A minibinder for the edge strand of endoribonuclease L-PSP

One aspartate stood out at this site on endoribonuclease L-PSP from Bacillota. It was the only residue contributed by a helix, and it placed a negative charge beside a surface otherwise made of the target's N-terminal strand and the adjoining loops. Our subject is a 63-residue minibinder modelled against that surface.

The target sequence: MSIRIISTVKAPGAVGPYSQAVKAGDFLFASGQLGINPATGKLPDGAAAQAEQSLKNVGAILQDAGVSYDDVVKTTVYLSNMNDFGAVNAVYASFFKKTLPARSCVEIGKLPMNGDVEVEVVAYCK

The starting binder: GIEFLLTVTPEEFERLRKLREEDDPAYNAELRRFPPGYDVKNGPKEVKEEDGYLRALFEVERQ

Structure prediction before any mutation:
């Protein structure tokens, strides 16, 4: 069994006791990505803008692992407010067009930094 | 085995290299990109340049 730990400056750095992503065998497990701009360390205003940045951060991690959005098999979308689902889903759809991952979308009490959106993915690297 | 793939700018890579070479206490503070709880066993095994970044592959082991 091979383990590969991923760390890239192209996505927000880990700010706690976790890795940005870990590849275990043929699967990549990426940490949940808030819509933090990696250059500024700040969240943009609004759920749609945060969803876009969250998915770009996911993309940077995927690229570093040698895979793409088409290799993602599972997504989990955490929303601070389910009323944002439509706007977030529209952004999500622009990233997942060919291969549609299995998906959970849930409303939660609070995200770090009072974020609106966090996206977590698992990718198949074969 | 356990591998660690680090993607940084050339500038950041050289800074980390110098800190490690000098056995500088600041090296541990700069390791936020390096996974906690692991030691470098071998490496970098390879370093590739891509789009202005360096991708360095290390073999690591648990502390």
């Amino acid at each position: 069994m091979s383990i590969r730990i991923i760390s890239t400056v192209k996505a927000p750095g880990a700010v706690g006791p976790y890795s940005q992503a870990v590849k275990a065998g043929d699967f990549l497990f990426a940490s949940g990505q808030l819509g933090i701009n990696p250059a500024t360390g700040k969240l943009p205003d609004g759920a749609a803008a945060q969803a876009e940045q969250s998915l770009k951060n996911v993309g940077a991690i995927l690229q570093d692992a040698g895979v793409s959005y088409d290799d993602v098999v599972k997504t989990t979308v955490y929303l601070s407010n389910m009323n944002d689902f439509g706007a977030v889903n529209a952004v999500y759809a622009s990233f997942f067009k060919k291969t549609l991952p299995a998906r959970s979308c849930v409303e939660i009490g609070k995200l770090p930094m009072n974020g609106d959106v966090e996206v977590e993915v698992v990718a198949y690297c074969k | 085995g356990i591998e660690f793939l680090l993607t940084v700018t050339p500038e950041e890579f050289e800074r980390l290299r110098k800190l490690r070479e000098e056995d500088d206490p600041a090296y541990n503070a700069e390791l936020r990109r390096f996974p906690p709880g692991y030691d470098v066993k071998n490496g970098p095994k390879e370093v590739k340049e891509e789009d202005g970044y360096l991708r360095a592959l290390f073999e690591v082991e648990r502390q």

Every structure and every shift in binding described here came from computation, and none was checked by experiment.

At the start, the binder's first strand paired with the target's, with binder E3, L5 and T7 making backbone hydrogen bonds along target I3, I5, S7 and V9. The target's aspartate, D64, took a hydrogen bond from binder T7 and formed a salt bridge with binder R55, while binder E3 formed a salt bridge with target R4. Binder F4, P35 and Y38 gathered around target I5, and binder Y53 lay against target V9 and K10. Each candidate was made from the running best and compared with it.

The first candidate carried L5P and L6I, and its predicted affinity trailed that of the starting design by a wide margin. Binder L6 had only grazed target S7, but L5 had rested on target R4 and I6 and bonded to the backbone of I5 and S7. The variant could not be placed reliably on the target. Proline has no amide hydrogen to donate and fits strands poorly, so broken pairing was the likely cause, although the substitutions were not separated.

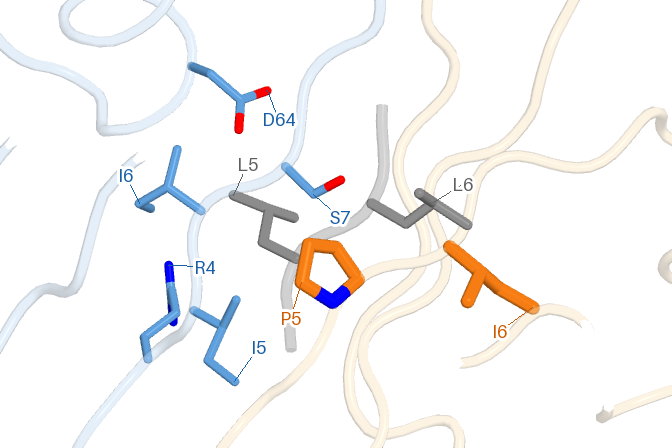
L5P and L6I near target R4, I5, I6, S7 and D64, with old side chains gray, new ones orange and target residues blue. Only one of the repeated predictions is pictured each time, with dashes for its possible hydrogen bonds; the discussion ignores those that don't recur across predictions.

The F4A, D24F and R55V variant was predicted to be a weaker binder than the running best. Binder F4 had leaned on target I5 and S7, D24 had sat in a loop without a lasting contact, and R55 had reached from the fourth strand to target D64. Valine could not keep that salt bridge, but with no dependable model of the complex, the loss could not be assigned to any one substitution.

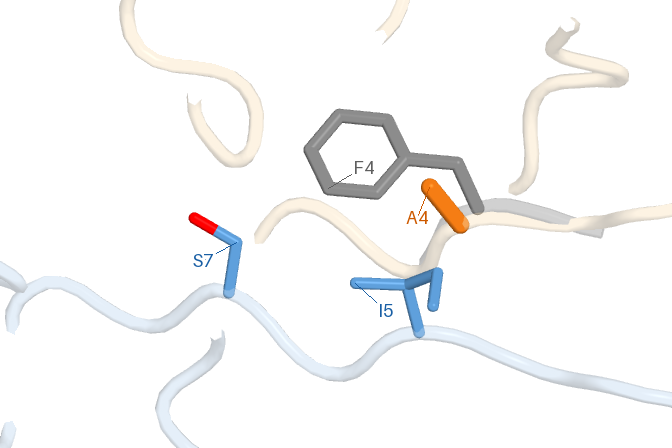
F4A beside target I5 and S7.

With R32A, Y53E and R55Y present, the binder's hold was expected to loosen sharply. Binder R32, in the second helix, had merely brushed target A14, whereas Y53 had covered target V9 and K10, and R55 had engaged target D64. No convincing bound arrangement emerged. Glutamate was plausibly a poor cover for a valine, though its effect was mixed with the others.

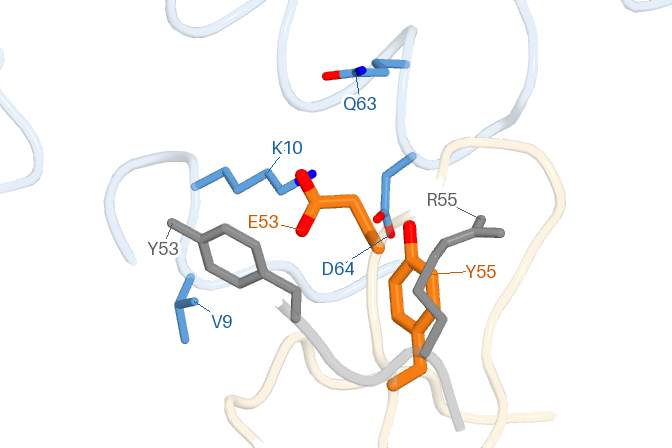
Y53E and R55Y, laid onto the earlier design's pose, with target V9, K10, Q63 and D64.

The computed affinity conferred by L6T, T7Q and Y38F fell below that of the running best. Binder L6 had been marginal at target S7, and Y38, in the second strand, had touched target I5. Binder T7 had paired with the target backbone, nestled against target T8 and bonded to D64. The variant's position was uncertain, so we can only suspect that glutamine was too long for that spot.

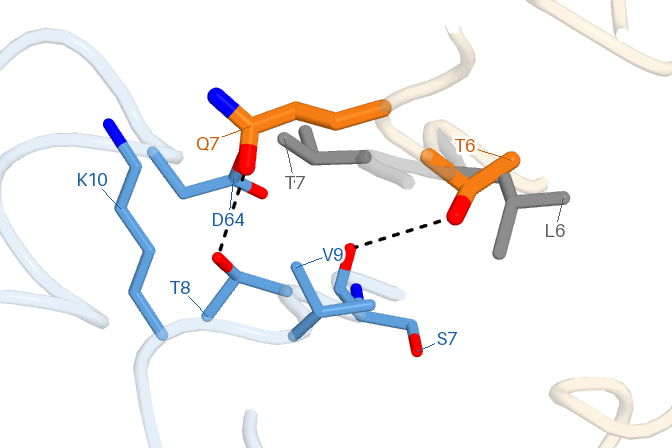
T7Q and L6T with target S7, T8, V9, K10 and D64.

The K18R, F34Y and P35V variant was modelled as a stronger binder than the running best. Binder position 18, in the first helix, made no steady contact before or after. In the second helix, binder Y34 now lay against target S7, where phenylalanine had made no lasting contact, and in the following loop V35 took over proline's contact with target I5. The reach of the tyrosine hydroxyl may have helped, but the gain belonged to the set, and all three substitutions were carried forward.

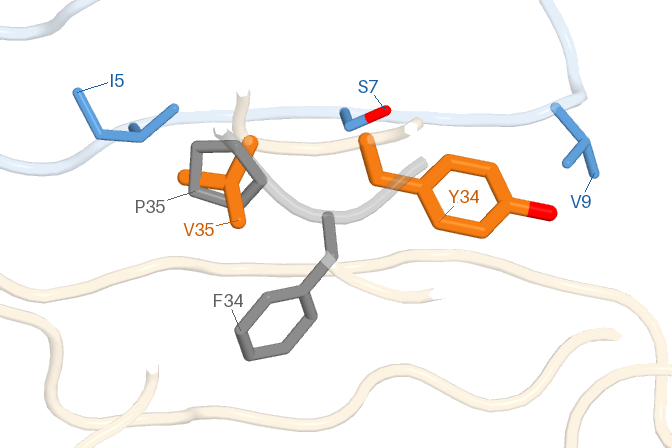
P35V and F34Y with target I5, S7 and V9.

Once I2W, T7Y and P36I were added, the predicted hold loosened greatly. Binder I2 had rested on target I3, and P36 had skimmed the target loop from G16 to Y18. Binder T7 had occupied the space by target T8 and D64, where a tyrosine ring may have been too bulky. That remained a guess, since the variant found no trustworthy placement.

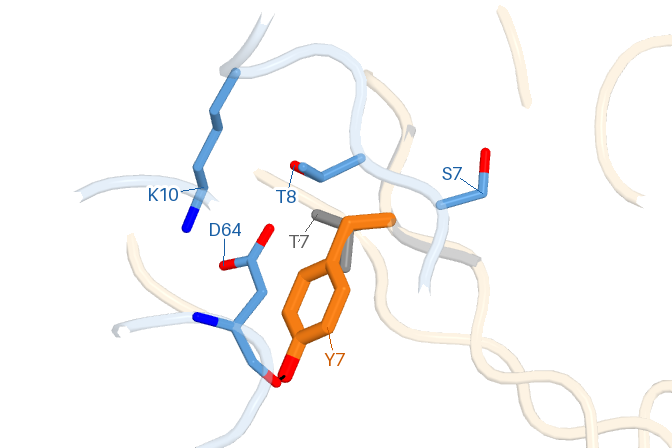
T7Y with target S7, T8, K10 and D64.

The predicted affinity conferred by L54V exceeded that of the running best. Neither side chain at this fourth-strand position made steady contact with the target. Elsewhere, binder L6 eased away from target S7, and binder R55 lost its hydrogen bond to the backbone of target D64, so the contacts did not explain the gain. Valine favors strands and may have steadied the binder's own sheet. L54V was kept.

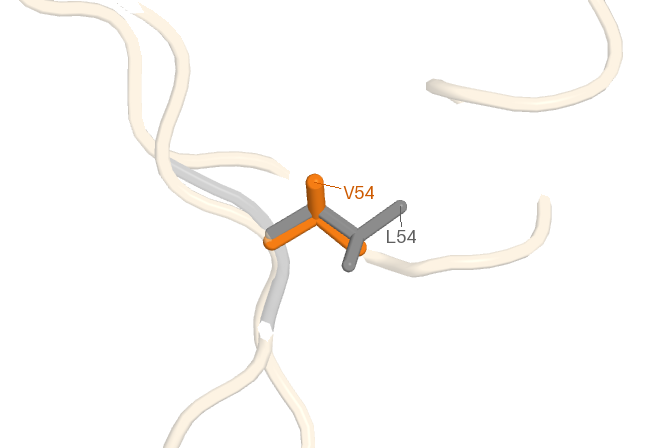
L54V, with no target residue close enough to be drawn.

The Y53P variant was computed to be a far weaker binder than the running best. The binder's tyrosine had lain across target V9 and K10, and with proline the complex could no longer be modelled with confidence. Proline removed the ring and probably distorted the fourth strand as well.

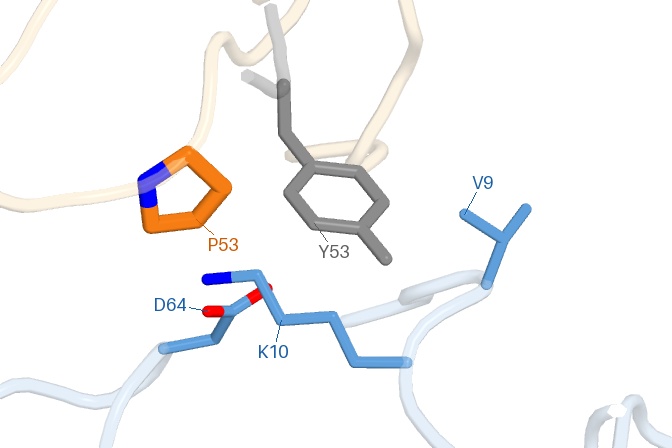
Y53P, laid onto the earlier design's pose, with target V9, K10 and D64.

Given V8A and Y34S, the binder's hold was predicted to loosen. Before and after, binder position 8 only grazed target V9, and position 34 by now only grazed target S7. Binder R55 even regained contact with target D64. The contacts thus gave little explanation, though shrinking both side chains may have cost the binder internal support.

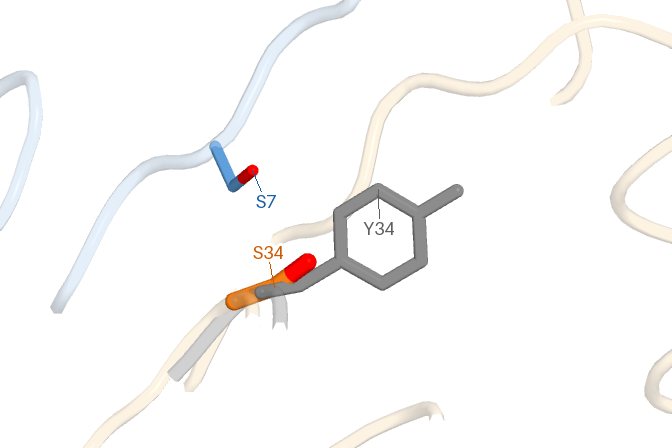
Y34S beside target S7.

The modelled affinity conferred by F4Y and L5H trailed that of the running best. Binder Y4 touched target I5 and S7 as phenylalanine had. Binder H5 kept the strand pairing and the contact with target R4, and it added contact with I6 and a hydrogen bond to D64. Meanwhile, binder V35 slipped off target I5. A new hydrogen bond was no guarantee of improvement, perhaps because stripping water from polar groups cost more than the bond repaid.

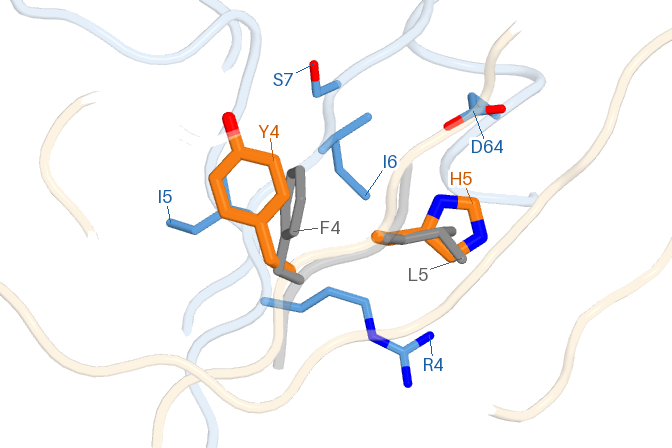
L5H and F4Y with target R4, I5, I6, S7 and D64.

The R55K variant was about the same as the running best in predicted binding. The binder's arginine had by this stage been only faintly in contact with target D64, while lysine bonded to that residue's backbone. Either long, positive side chain seemed acceptable, and arginine stayed.

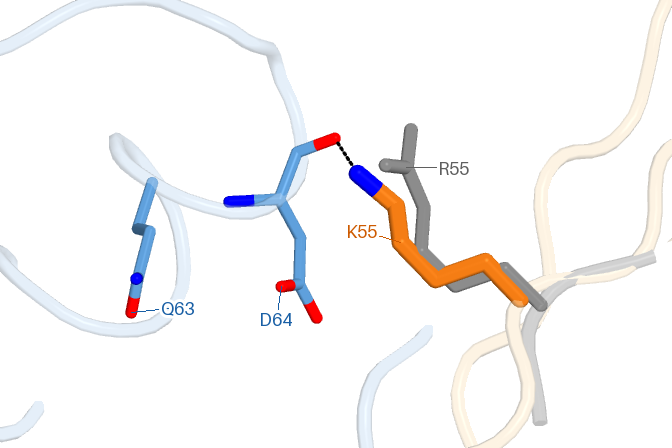
R55K with target Q63 and D64.

Provided T7S, V35L and P36F were present, the hold was expected to stay much as it was. Binder S7 preserved threonine's backbone pairing and its hydrogen bond to target D64, suggesting that a small hydroxyl side chain sufficed. Binder L35 still met target I5, and binder F36 reached target P17. Binder R55 regained its bond to the target D64 backbone, while binder I2 lost touch with target I5. None of these substitutions was retained.

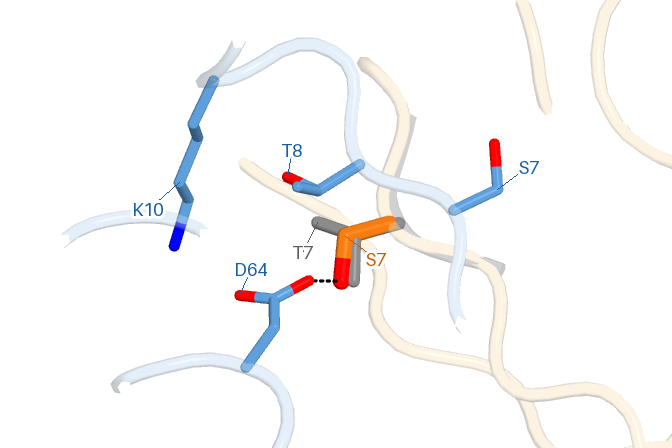
T7S with target S7, T8, K10 and D64.

The computed affinity conferred by F4A alone exceeded that of the running best. Alanine gave up the ring's contacts with target I5 and S7, scarcely reaching I5, and binder V35 also left I5. In exchange, binder L5 settled onto target I6, binder L6 settled onto target S7, and binder Y34 gained a backbone hydrogen bond with that serine. Removing bulk may have let the strands seat more closely. F4A was carried forward, and its earlier poor showing presumably reflected its companions or the different background.

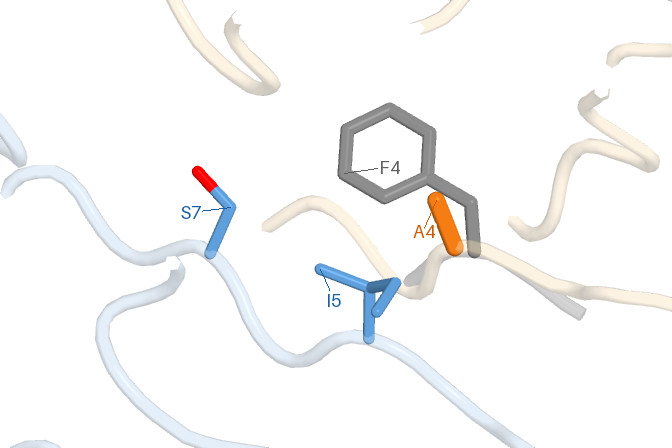
F4A with target I5 and S7.

The L31F and F58Y variant was predicted to bind more strongly than the running best. Neither binder position, in the second helix and fourth strand respectively, made steady contact with the target before or after, but binder V35 returned to target I5. An adjustment within the binder's fold was a possible reason. Both substitutions were kept.

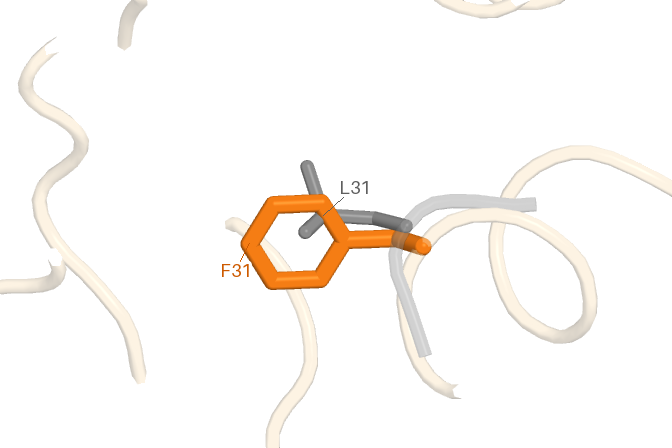
L31F, with no target residue near enough to appear.

With N28Q and E46R in place, the modelled hold was essentially unchanged. Binder position 28 stayed out of steady contact. In the third strand, binder E46 had made no lasting contact either, and arginine brought a positive charge near target R4. Any repulsion seemed small or offset, and the running best stood.

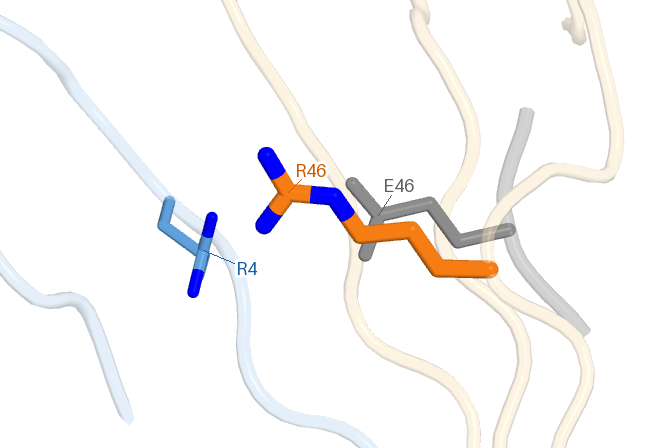
E46R near target R4.

The predicted affinity conferred by V8F fell short of that of the running best. In the binder's first strand, valine had just brushed target V9, whereas phenylalanine pressed against it. The added contact did not account for the loss, but the ring may have fitted the strand less well than the compact, branched valine.

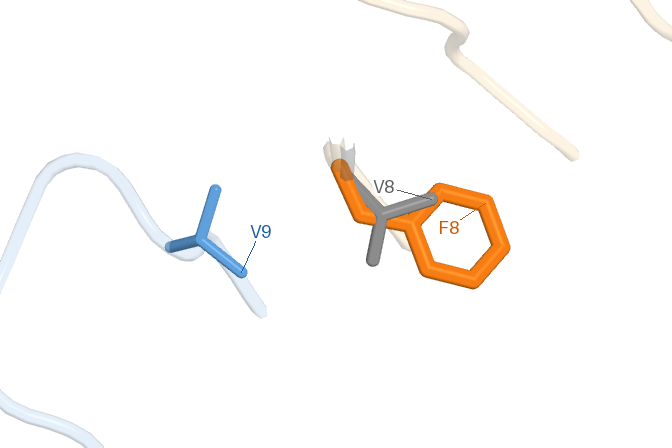
V8F beside target V9.

The Y53I variant was modelled as a much weaker binder than the running best. Where the binder's tyrosine had covered target V9 and K10, isoleucine lost V9 and hardly reached K10. Hydrophobic character alone was apparently insufficient. Taken with the proline and glutamate candidates, this suggested a need for tyrosine's long, flat side chain.

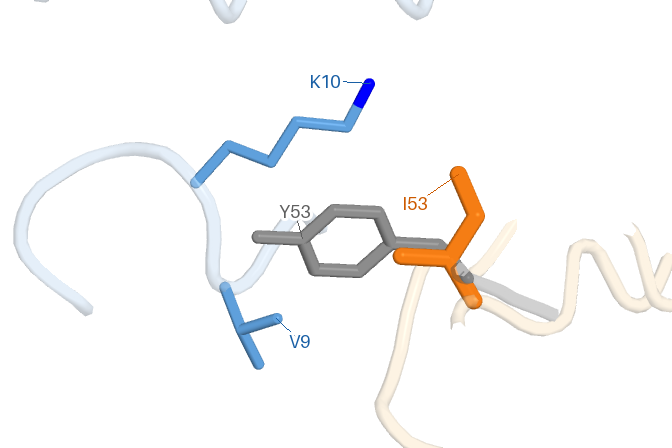
Y53I with target V9 and K10.

The overall best design therefore carried F4A, K18R, L31F, F34Y, P35V, L54V and F58Y. It was predicted to bind far better than the start, and its interface was modelled with confidence.

Its sequence: GIEALLTVTPEEFERLRRLREEDDPAYNAEFRRYVPGYDVKNGPKEVKEEDGYVRALYEVERQ

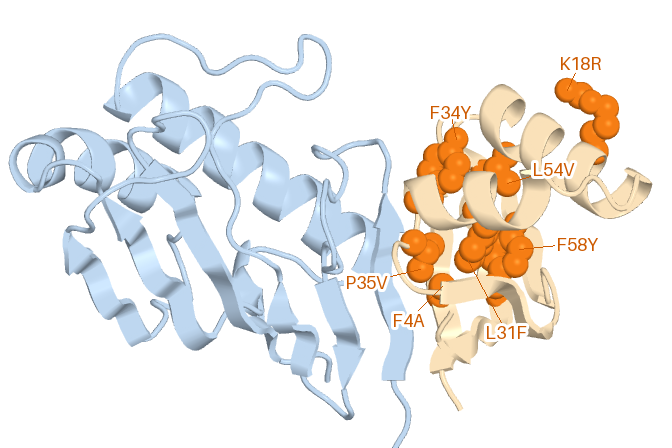
The whole final complex, with the target pale blue, the binder pale orange and the side chains that differ from the start as orange spheres.

So what did this target want? The predictions favored an unbroken binder strand, paired through positions 3, 5 and 7 with the target backbone from I3 to V9. That meant a small residue at binder position 4, leucine at 5 against target R4 and I6, threonine or perhaps serine at 7 for target D64, and valine at 8. Binder E3 complemented target R4, although it was never varied.

Around that strand, the predictions favored binder Y53 over target V9 and K10, binder Y34 by target S7 and V9, binder V35 and Y38 on target I5, and arginine or lysine at binder position 55 near target D64. Substitutions outside the interface, such as L54V, could help as well. The clearest things to avoid were replacing binder Y53 and putting a ring at position 8. On the less direct evidence of combined substitutions, the predictions also disfavored proline or histidine at position 5 and a large side chain at 7.